Biochemist: How does the starting design, a 77-residue minibinder, sit on its target, guanylate cyclase from Ancylostoma ceylanicum?

The target sequence, possibly a single domain, is: MWKIPPHELRKTTHKTRSQSFISSSSVNNSKVLETQSETDRMCYFYRGKDALAAFKHSVMLRFEEHTNAEFRKMRQIEHDNLNRFVGIAVDNGMIYSLWRFCARGTLQGVITKGSLPMDTIFIQSMMMDIASGLNYIHESSMTVHGRLTSQNCVVDDRWQVKVSYYGMSSIKEYEQRTLEEQLWTAPELLRGEVDDVGTKEADVYSFAIIASEMITKKPAWDLDNRKESAKGLFGPEM

The starting design is: MDDIRERLEELKGRKPSREELDEAFEEIMDAEYENLGEFVEVFMEFLQVLMEYKEDNDGDEDIIDEFFDRFLDYLRR

Co-folded model of the target and the binder:
């Protein structure tokens, strides 16, 4: 069930200008899906009537028993603040992790578009959504998230926040954190002082960065409007 | 833990000074928590106090950013 044949997936028709302005019917996930553009890290599929968001993974994955067992466990997770994991597809050497499409997109996207409600109680509820999902992960056999960012949280049509990109230890073991992902990465992880898989403390750090984005309504560290570049914040070791 | 929650309830009930906010922050960050959920509940209450403080002090628009910078600095130690 979790291993999805690529022929069951139909990639969205990628249209830039005319499709991106179809908003009057945006309550339907399939119609919202057609407005999404593929990026280096993400693309979008239909599987029958189901709209899916996919992360692209450029790693070698061996489907050993412990890896398969993890994907089966991820398929069984039912939690209001964890996004639904659908499965893994392999196509032409690219590994796709398939997740339920959420109509409002990523949390980062919601923040940068300025569509986030101004009500402080509403923001607190969204922060509790993320904390609840993260707490579940910390108490589960996954133990840590390790890659928590506002790009890895999604928002559904009811404004509930769901943590995505959880599990997948066999994939994460071989994935390097991008420069952008490092904005949410605890310094001790960046310095190699703890296991690269992550720690519960490092996940709390990532949560704090996400909280700052929601409350200030600015991107992580607000580098464009702040004192110094990312290099200046982290400083090269001499 | 109950001491921190009582402190936060007192701050909600009256207009705190900046020094009281600084002290509450340090106490929150120095405390021991059983799990992430417990920390988040306490930190959310503190943020509510900060937001009310910001509304009462229009000239202090940067206070929330300032405390988040301190929070991140504390975590980066």
């Amino acid at each position: 069930m979790w291993k999805i044949p690529p022929h069951e997936l139909r990639k969205t028709t990628h249209k830039t200008r005319s499709q991106s302005f179809i908003s009057s019917s945006s309550v339907n996930n399939s119609k919202v899906l057609e407005t999404q553009s593929e990026t280096d890290r993400m693309c979008y599929f239909y599987r029958g009537k189901d709209a899916l968001a996919a992360f692209k993974h450029s790693v070698m994955l061996r489907f050993e028993e412990h890896t398969n067992a993890e994907f089966r466990k991820m398929r069984q997770i039912e939690h209001d603040n964890l996004n639904r994991f659908v499965g893994i597809a392999v196509d032409n050497g690219m590994i796709y992790s398939l997740w339920r499409f959420c109509a409002r997109g990523t949390l980062q996207g919601v923040i940068t578009k300025g569509s986030l409600p101004m009500d402080t109680i509403f923001i607190q509820s969204m922060m509790m959504d993320i904390a609840s999902g993260l707490n579940y992960i910390h108490e589960s056999s996954m133990t840590v998230h390790g890659r928590l960012t506002s790009q890895n949280c999604v928002v559904d049509d009811r404004w509930q926040v769901k943590v995505s990109y959880y599990g997948m230890s066999s994939i994460k073991e071989y994935e390097q954190r991008t420069l952008e992902e490092q904005l949410w990465t605890a310094p001790e992880l960046l310095r190699g002082e703890v296991d690269d898989v992550g720690t519960k403390e490092a996940d709390v750090y990532s949560f704090a960065i996400i909280a700052s984005e929601m409350i200030t309504k600015k991107p992580a560290w607000d580098l464009d409007n702040r004192k110094e570049s990312a290099k200046g914040l982290f400083g090269p070791e001499m | 833990m109950d001491d921190i929650r009582e402190r936060l309830e007192e701050l909600k009930g009256r207009k705190p000074s900046r020094e009281e906010l600084d002290e509450a922050f340090e106490e929150i960050m120095d405390a021991e928590y059983e799990n992430l959920g417990e920390f988040v509940e306490v930190f959310m209450e503190f943020l509510q106090v900060l937001m009310e403080y910001k509304e009462d002090n229009d000239g202090d628009e940067d206070i929330i950013d300032e405390f988040f910078d301190r929070f991140l600095d504390y975590l980066r130690r």

Structural biologist: It has no reliable placement. The structures here are computational models, and every binding outcome is predicted by scoring their interfaces rather than measured. Residues numbered up to 77 are the binder's, and those above 100 the target's. Each step is compared with the incumbent, the best design so far.

Biochemist: What does G37A+F68L+L75M do?

Structural biologist: It ranks about level with the start, which stays. The variant does take a definite position: on helix 4, L68 lies against target S212 and I215, and M75 against V204 and Y205, while A37 on helix 3 grazes M128 and N135. These contacts don't explain the lack of gain.

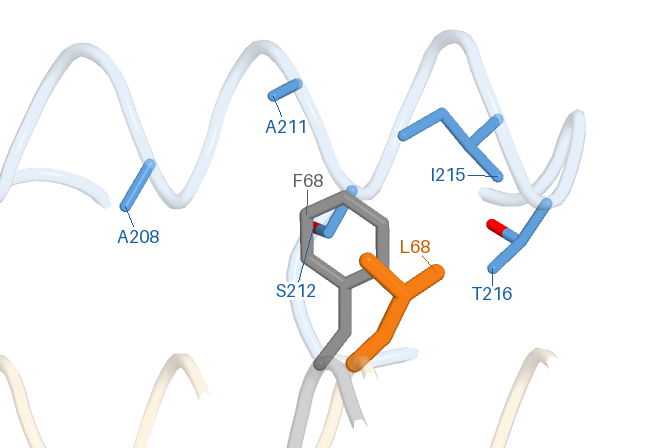
F68L near A211, S212 and I215, with the old side chain gray, the new one orange and target residues blue. Here and below, any dashes link polar atoms that lie close in one sampled model; the description keeps to bonds found in a majority of the models.

Biochemist: And L36F+F68T+F71N?

Structural biologist: That scores below the start. Neither has a dependable pose to interpret, though replacing two helix 4 phenylalanines with polar residues may remove useful hydrophobic surface.

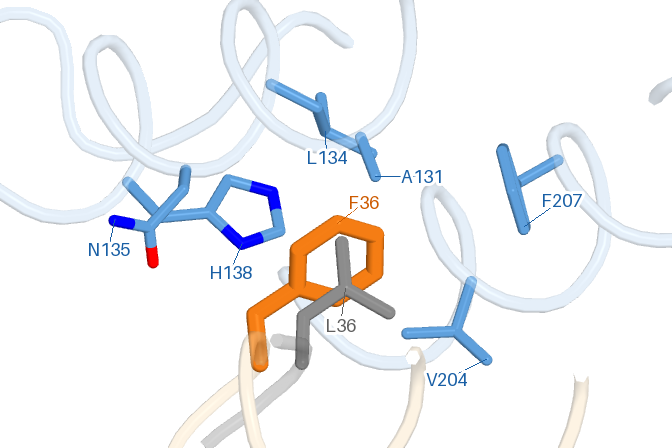
L36F beside target L134, N135, V204 and F207.

Biochemist: What about F71V+R76G?

Structural biologist: Predicted binding is far stronger, making this the incumbent. The binder now settles into place, with V71 brushing target A208 and G76 skimming P187, E188 and Y205. Such light contacts suggest that shedding bulk lets helix 4 seat, but either mutation could be responsible.

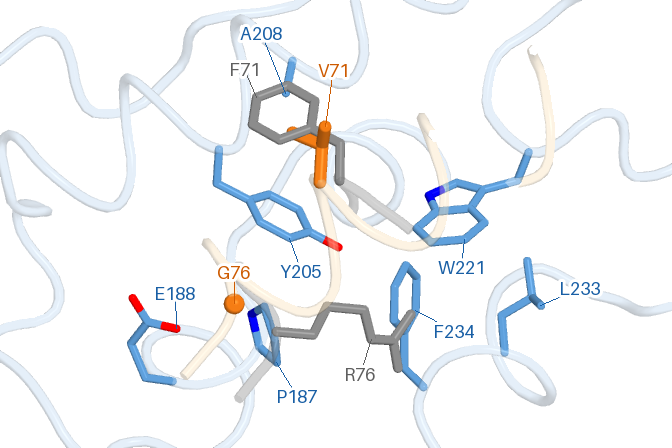
R76G and F71V with target P187, E188, Y205 and A208.

Biochemist: How does M44F+D65Y fare?

Structural biologist: It ranks lower. On helix 3, F44 keeps methionine's contacts with target Q124 and M127 but trades I215 for T120. On helix 4, D65's salt bridge to K218 gives way to tyrosine hydrogen bonds with K218 and D222, plus packing against T216. These may not repay the lost charge pairing.

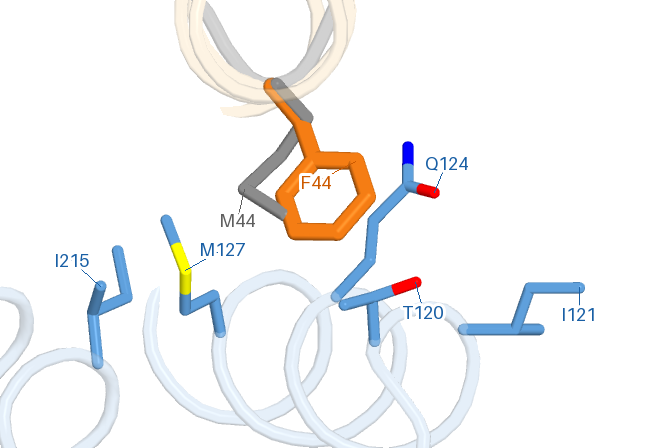
M44F among target T120, Q124, M127 and I215.

Biochemist: What happens with E41Y+L75N?

Structural biologist: It scores far below the incumbent, and its placement becomes uncertain. In the incumbent, E41 rests against target M128, and L75 against V204 and Y205. Asparagine probably suits that hydrophobic patch poorly, although the bulky tyrosine may also interfere.

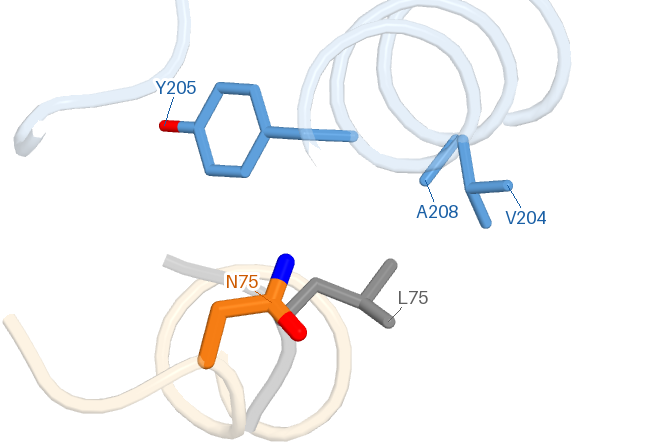
L75N, overlaid on the earlier design's pose, near target V204, Y205 and A208.

Biochemist: And F68E+L72F?

Structural biologist: Predicted binding is much weaker, with no trustworthy pose. The incumbent's F68 covers target A211, S212 and I215, while L72 nestles among Y205, A208, I209 and W221. Burying a charge on this largely nonpolar surface should be costly, and a ring at 72 may crowd it.

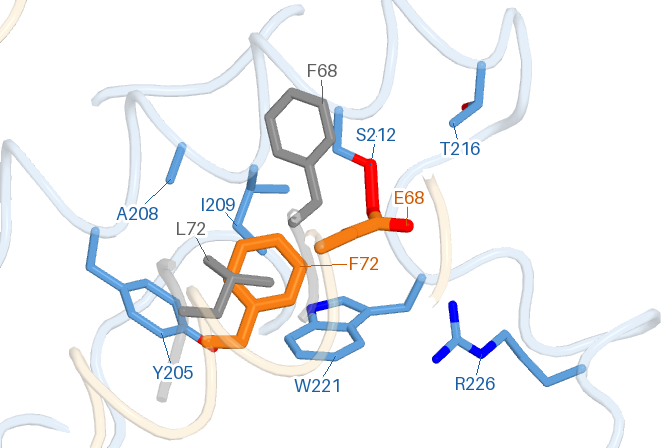
L72F and F68E with target Y205, I209, S212 and W221.

Biochemist: What comes of L36I+G37V+L72I?

Structural biologist: It ranks far higher, and all three mutations carry forward. On helix 3, V37 packs against target A131 and N135, which glycine hardly reaches. I36 keeps L134, V204 and F207 while exchanging A131 for N135, and I72 keeps Y205, I209 and W221 but leaves A208. Binder N35 and L47 also pick up N135 and M127, respectively. Filling the space at 37 is a plausible contributor, though it isn't isolated.

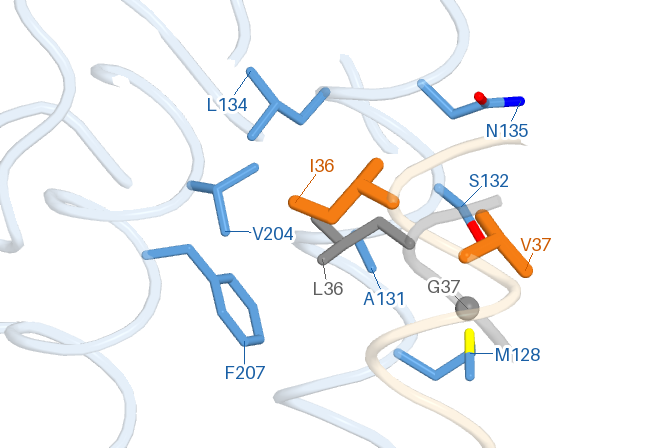
L36I and G37V beside target A131, L134, N135 and F207.

Biochemist: How about V37S+G76W?

Structural biologist: That step scores far below the incumbent. S37 only brushes target N135, giving up valine's packing. W76 reaches P187 and F234, but binder L75 loses V204, so the large ring may displace the end of helix 4.

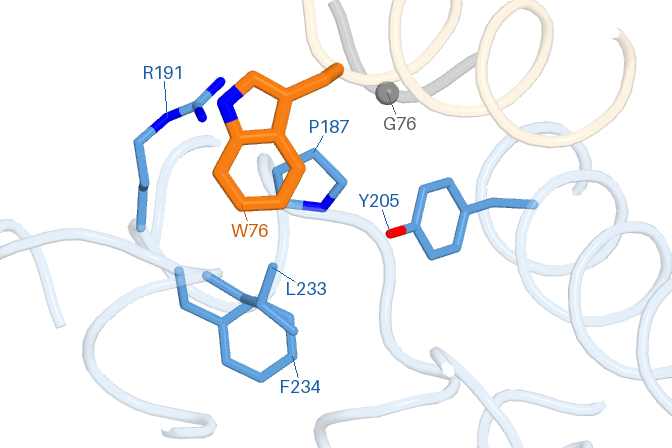
G76W near target P187, R191, Y205 and F234.

Biochemist: What does N35Y+Q48H do?

Structural biologist: Predicted binding weakens. Loop residue 35 shifts from target N135 to E139. On helix 3, Q48's hydrogen bond to Q124 dwindles to a glancing touch, perhaps because histidine's ring cannot reproduce the amide's geometry.

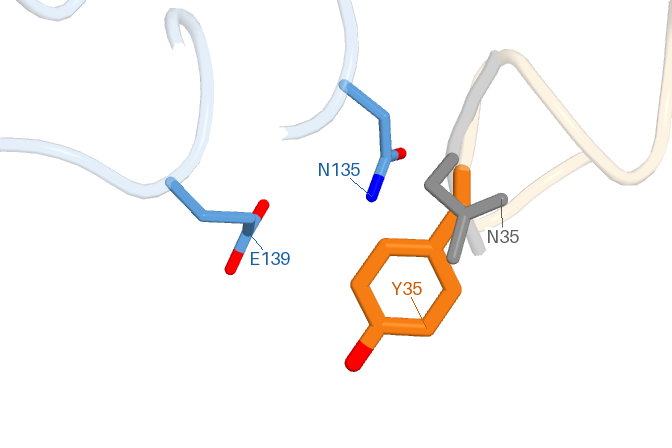
N35Y with target N135 and E139.

Biochemist: And I4L+P16A?

Structural biologist: The ranking is essentially unchanged, so the incumbent stays. Position 4 in helix 1 and position 16 in a loop make no lasting target contact before or after, which fits.

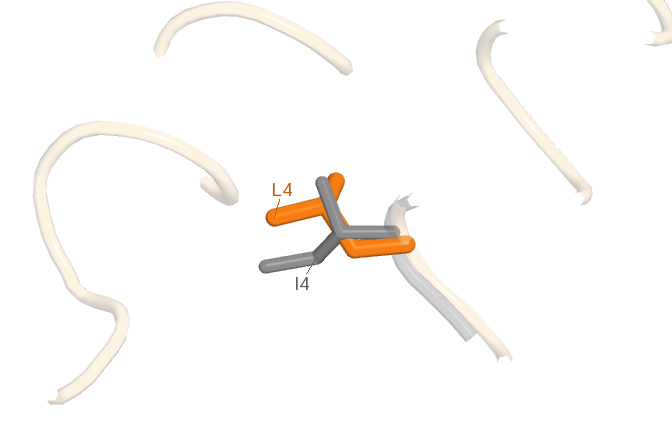
I4L, with no target residue close enough to draw.

Biochemist: Where does N35V+L47M land?

Structural biologist: It ranks far lower. N35's packing against target N135 becomes a faint valine contact with N135 and E139. On helix 3, residue 47 moves from M127 to I215, while binder F43 takes up M127. A looser loop may matter, but these shifts don't fully explain so large a drop.

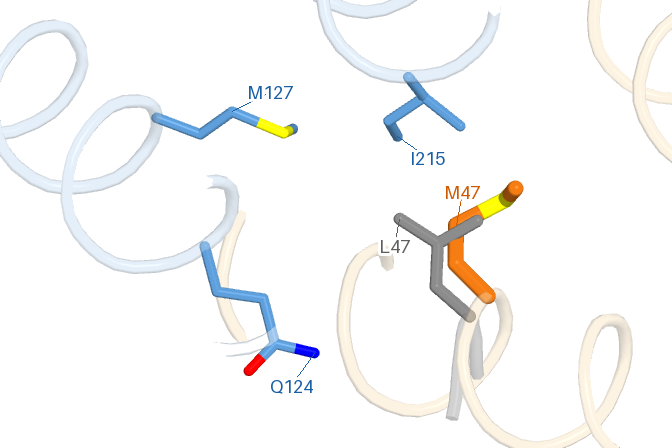
L47M near target Q124, M127 and I215.

Biochemist: What about Q48N+V71L?

Structural biologist: It scores above the incumbent and replaces it. The shorter amide of N48 preserves the hydrogen bond to target Q124, and L71 sits against A208, which valine only grazes. Leucine may offer reach without phenylalanine's bulk, though the credit cannot be divided between the mutations.

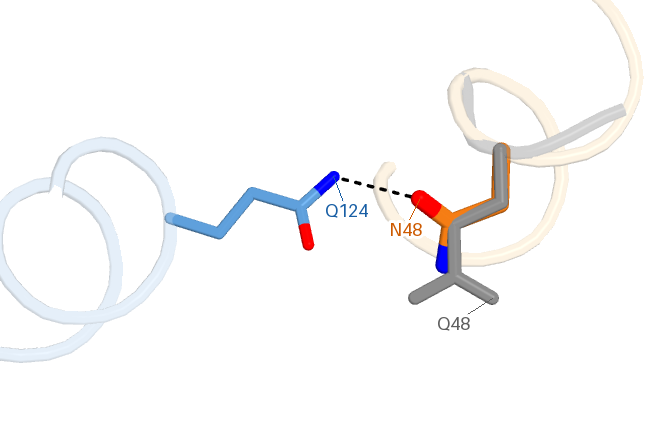
Q48N beside target Q124.

Biochemist: How does E41D+N48L+L71A compare?

Structural biologist: Its predicted binding is weaker. The shorter D41 scarcely reaches target M128, L48 meets Q124 without a hydrogen bond, and A71 loses steady contact altogether. Binder I72 picks up A208, apparently too little to compensate.

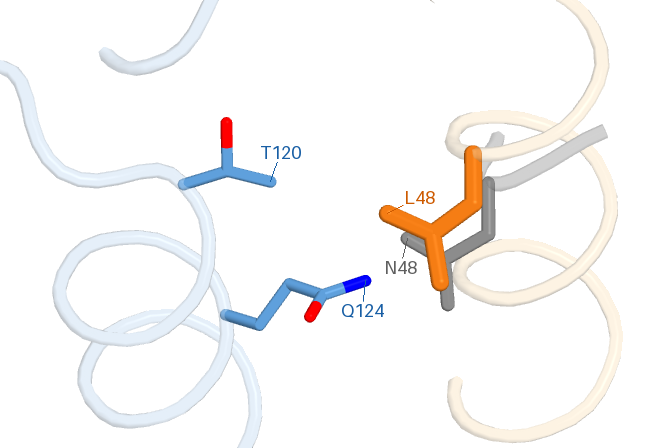
N48L with target T120 and Q124.

Biochemist: And F39Y+F68M?

Structural biologist: It scores about even and isn't adopted. On helix 3, Y39 leans on target V204 as phenylalanine does, and M68 retains A211, S212 and I215. Elsewhere, binder D65 gains T216 and I72 gains A208, while M51 loses I215. Both mutated sites seem to tolerate similar size and character.

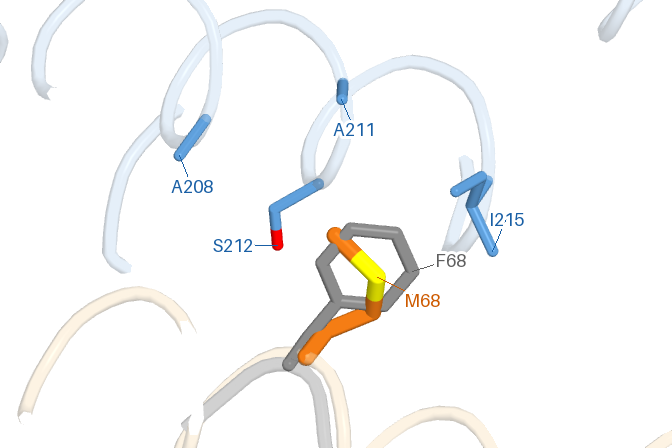
F68M against target A211, S212 and I215.

Biochemist: What happens with N35Q+I36R+M44S?

Structural biologist: The variant ranks much lower and can no longer be placed reliably. The incumbent's I36 occupies a patch formed by target L134, N135, V204 and F207, where a long, charged arginine is probably unwelcome. Serine also lacks M44's reach toward Q124 and M127, and Q35 may disturb the loop's contact with N135.

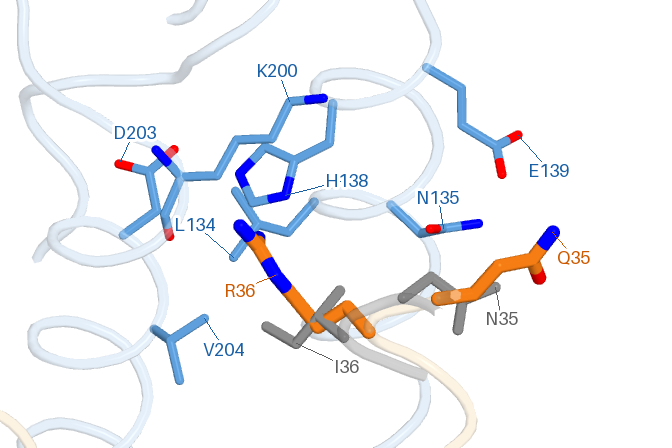
I36R and N35Q, overlaid on the earlier design's pose, near target L134, N135, E139 and V204.

Biochemist: What does V37I+F39A+N48H do?

Structural biologist: It scores below the incumbent. I37 adds target S132 to valine's contacts, but A39 lets go of V204 and H48 forfeits the hydrogen bond to Q124. Binder N35 also loses N135, and I36 loses V204 and F207. The larger residue at 37 or the missing ring at 39 may shift this end of helix 3.

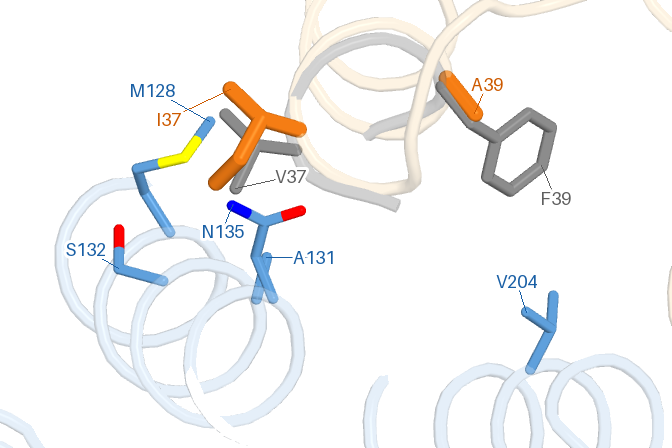
V37I and F39A with target A131, S132, N135 and V204.

Biochemist: Which design ranks highest overall?

Structural biologist: The one carrying L36I+G37V+Q48N+F71L+L72I+R76G relative to the start. Its predicted binding is far stronger than the start's, and its interface is modelled with confidence.

Its sequence is: MDDIRERLEELKGRKPSREELDEAFEEIMDAEYENIVEFVEVFMEFLNVLMEYKEDNDGDEDIIDEFFDRLIDYLGR

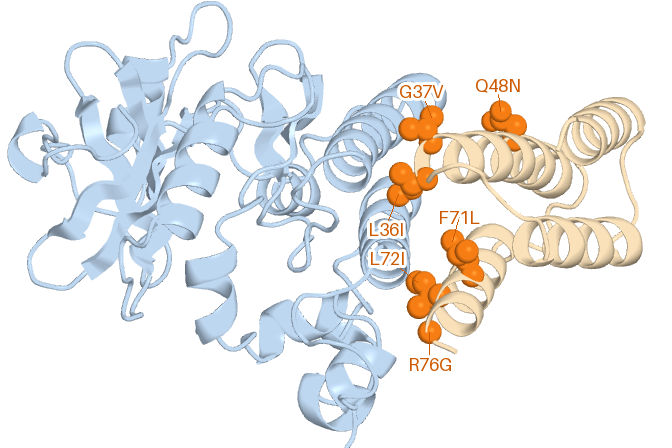
The whole final complex, with the target pale blue, the binder pale orange and side chains that differ from the start as orange spheres.

Biochemist: So what does this target want from a binder?

Structural biologist: The predictions favor a mostly hydrophobic face across helices 3 and 4. On helix 3, that means branched I36 against target L134, V204 and F207, V37 against A131 and N135, and an aromatic residue at 39 over V204. Binder V40, E41, M44 and M51 extend the packing across M128, M127, Q124 and T120. On helix 4, the predictions favor phenylalanine or methionine at 68 against A211, S212 and I215, and medium aliphatic residues at 71, 72 and 75 over V204, Y205, A208, I209 and W221, followed by glycine at 76.

Around that face, the favored polar residues are N35 beside target N135, an amide at 48 to hydrogen-bond with Q124, and D65 to pair with K218. Because the mutations come in groups, each preference is an inference, but the predictions argue against charge at 36 or 68, small polar residues at 37, 44, 71 or 75, alanine at 39 or 71, and bulk at 76.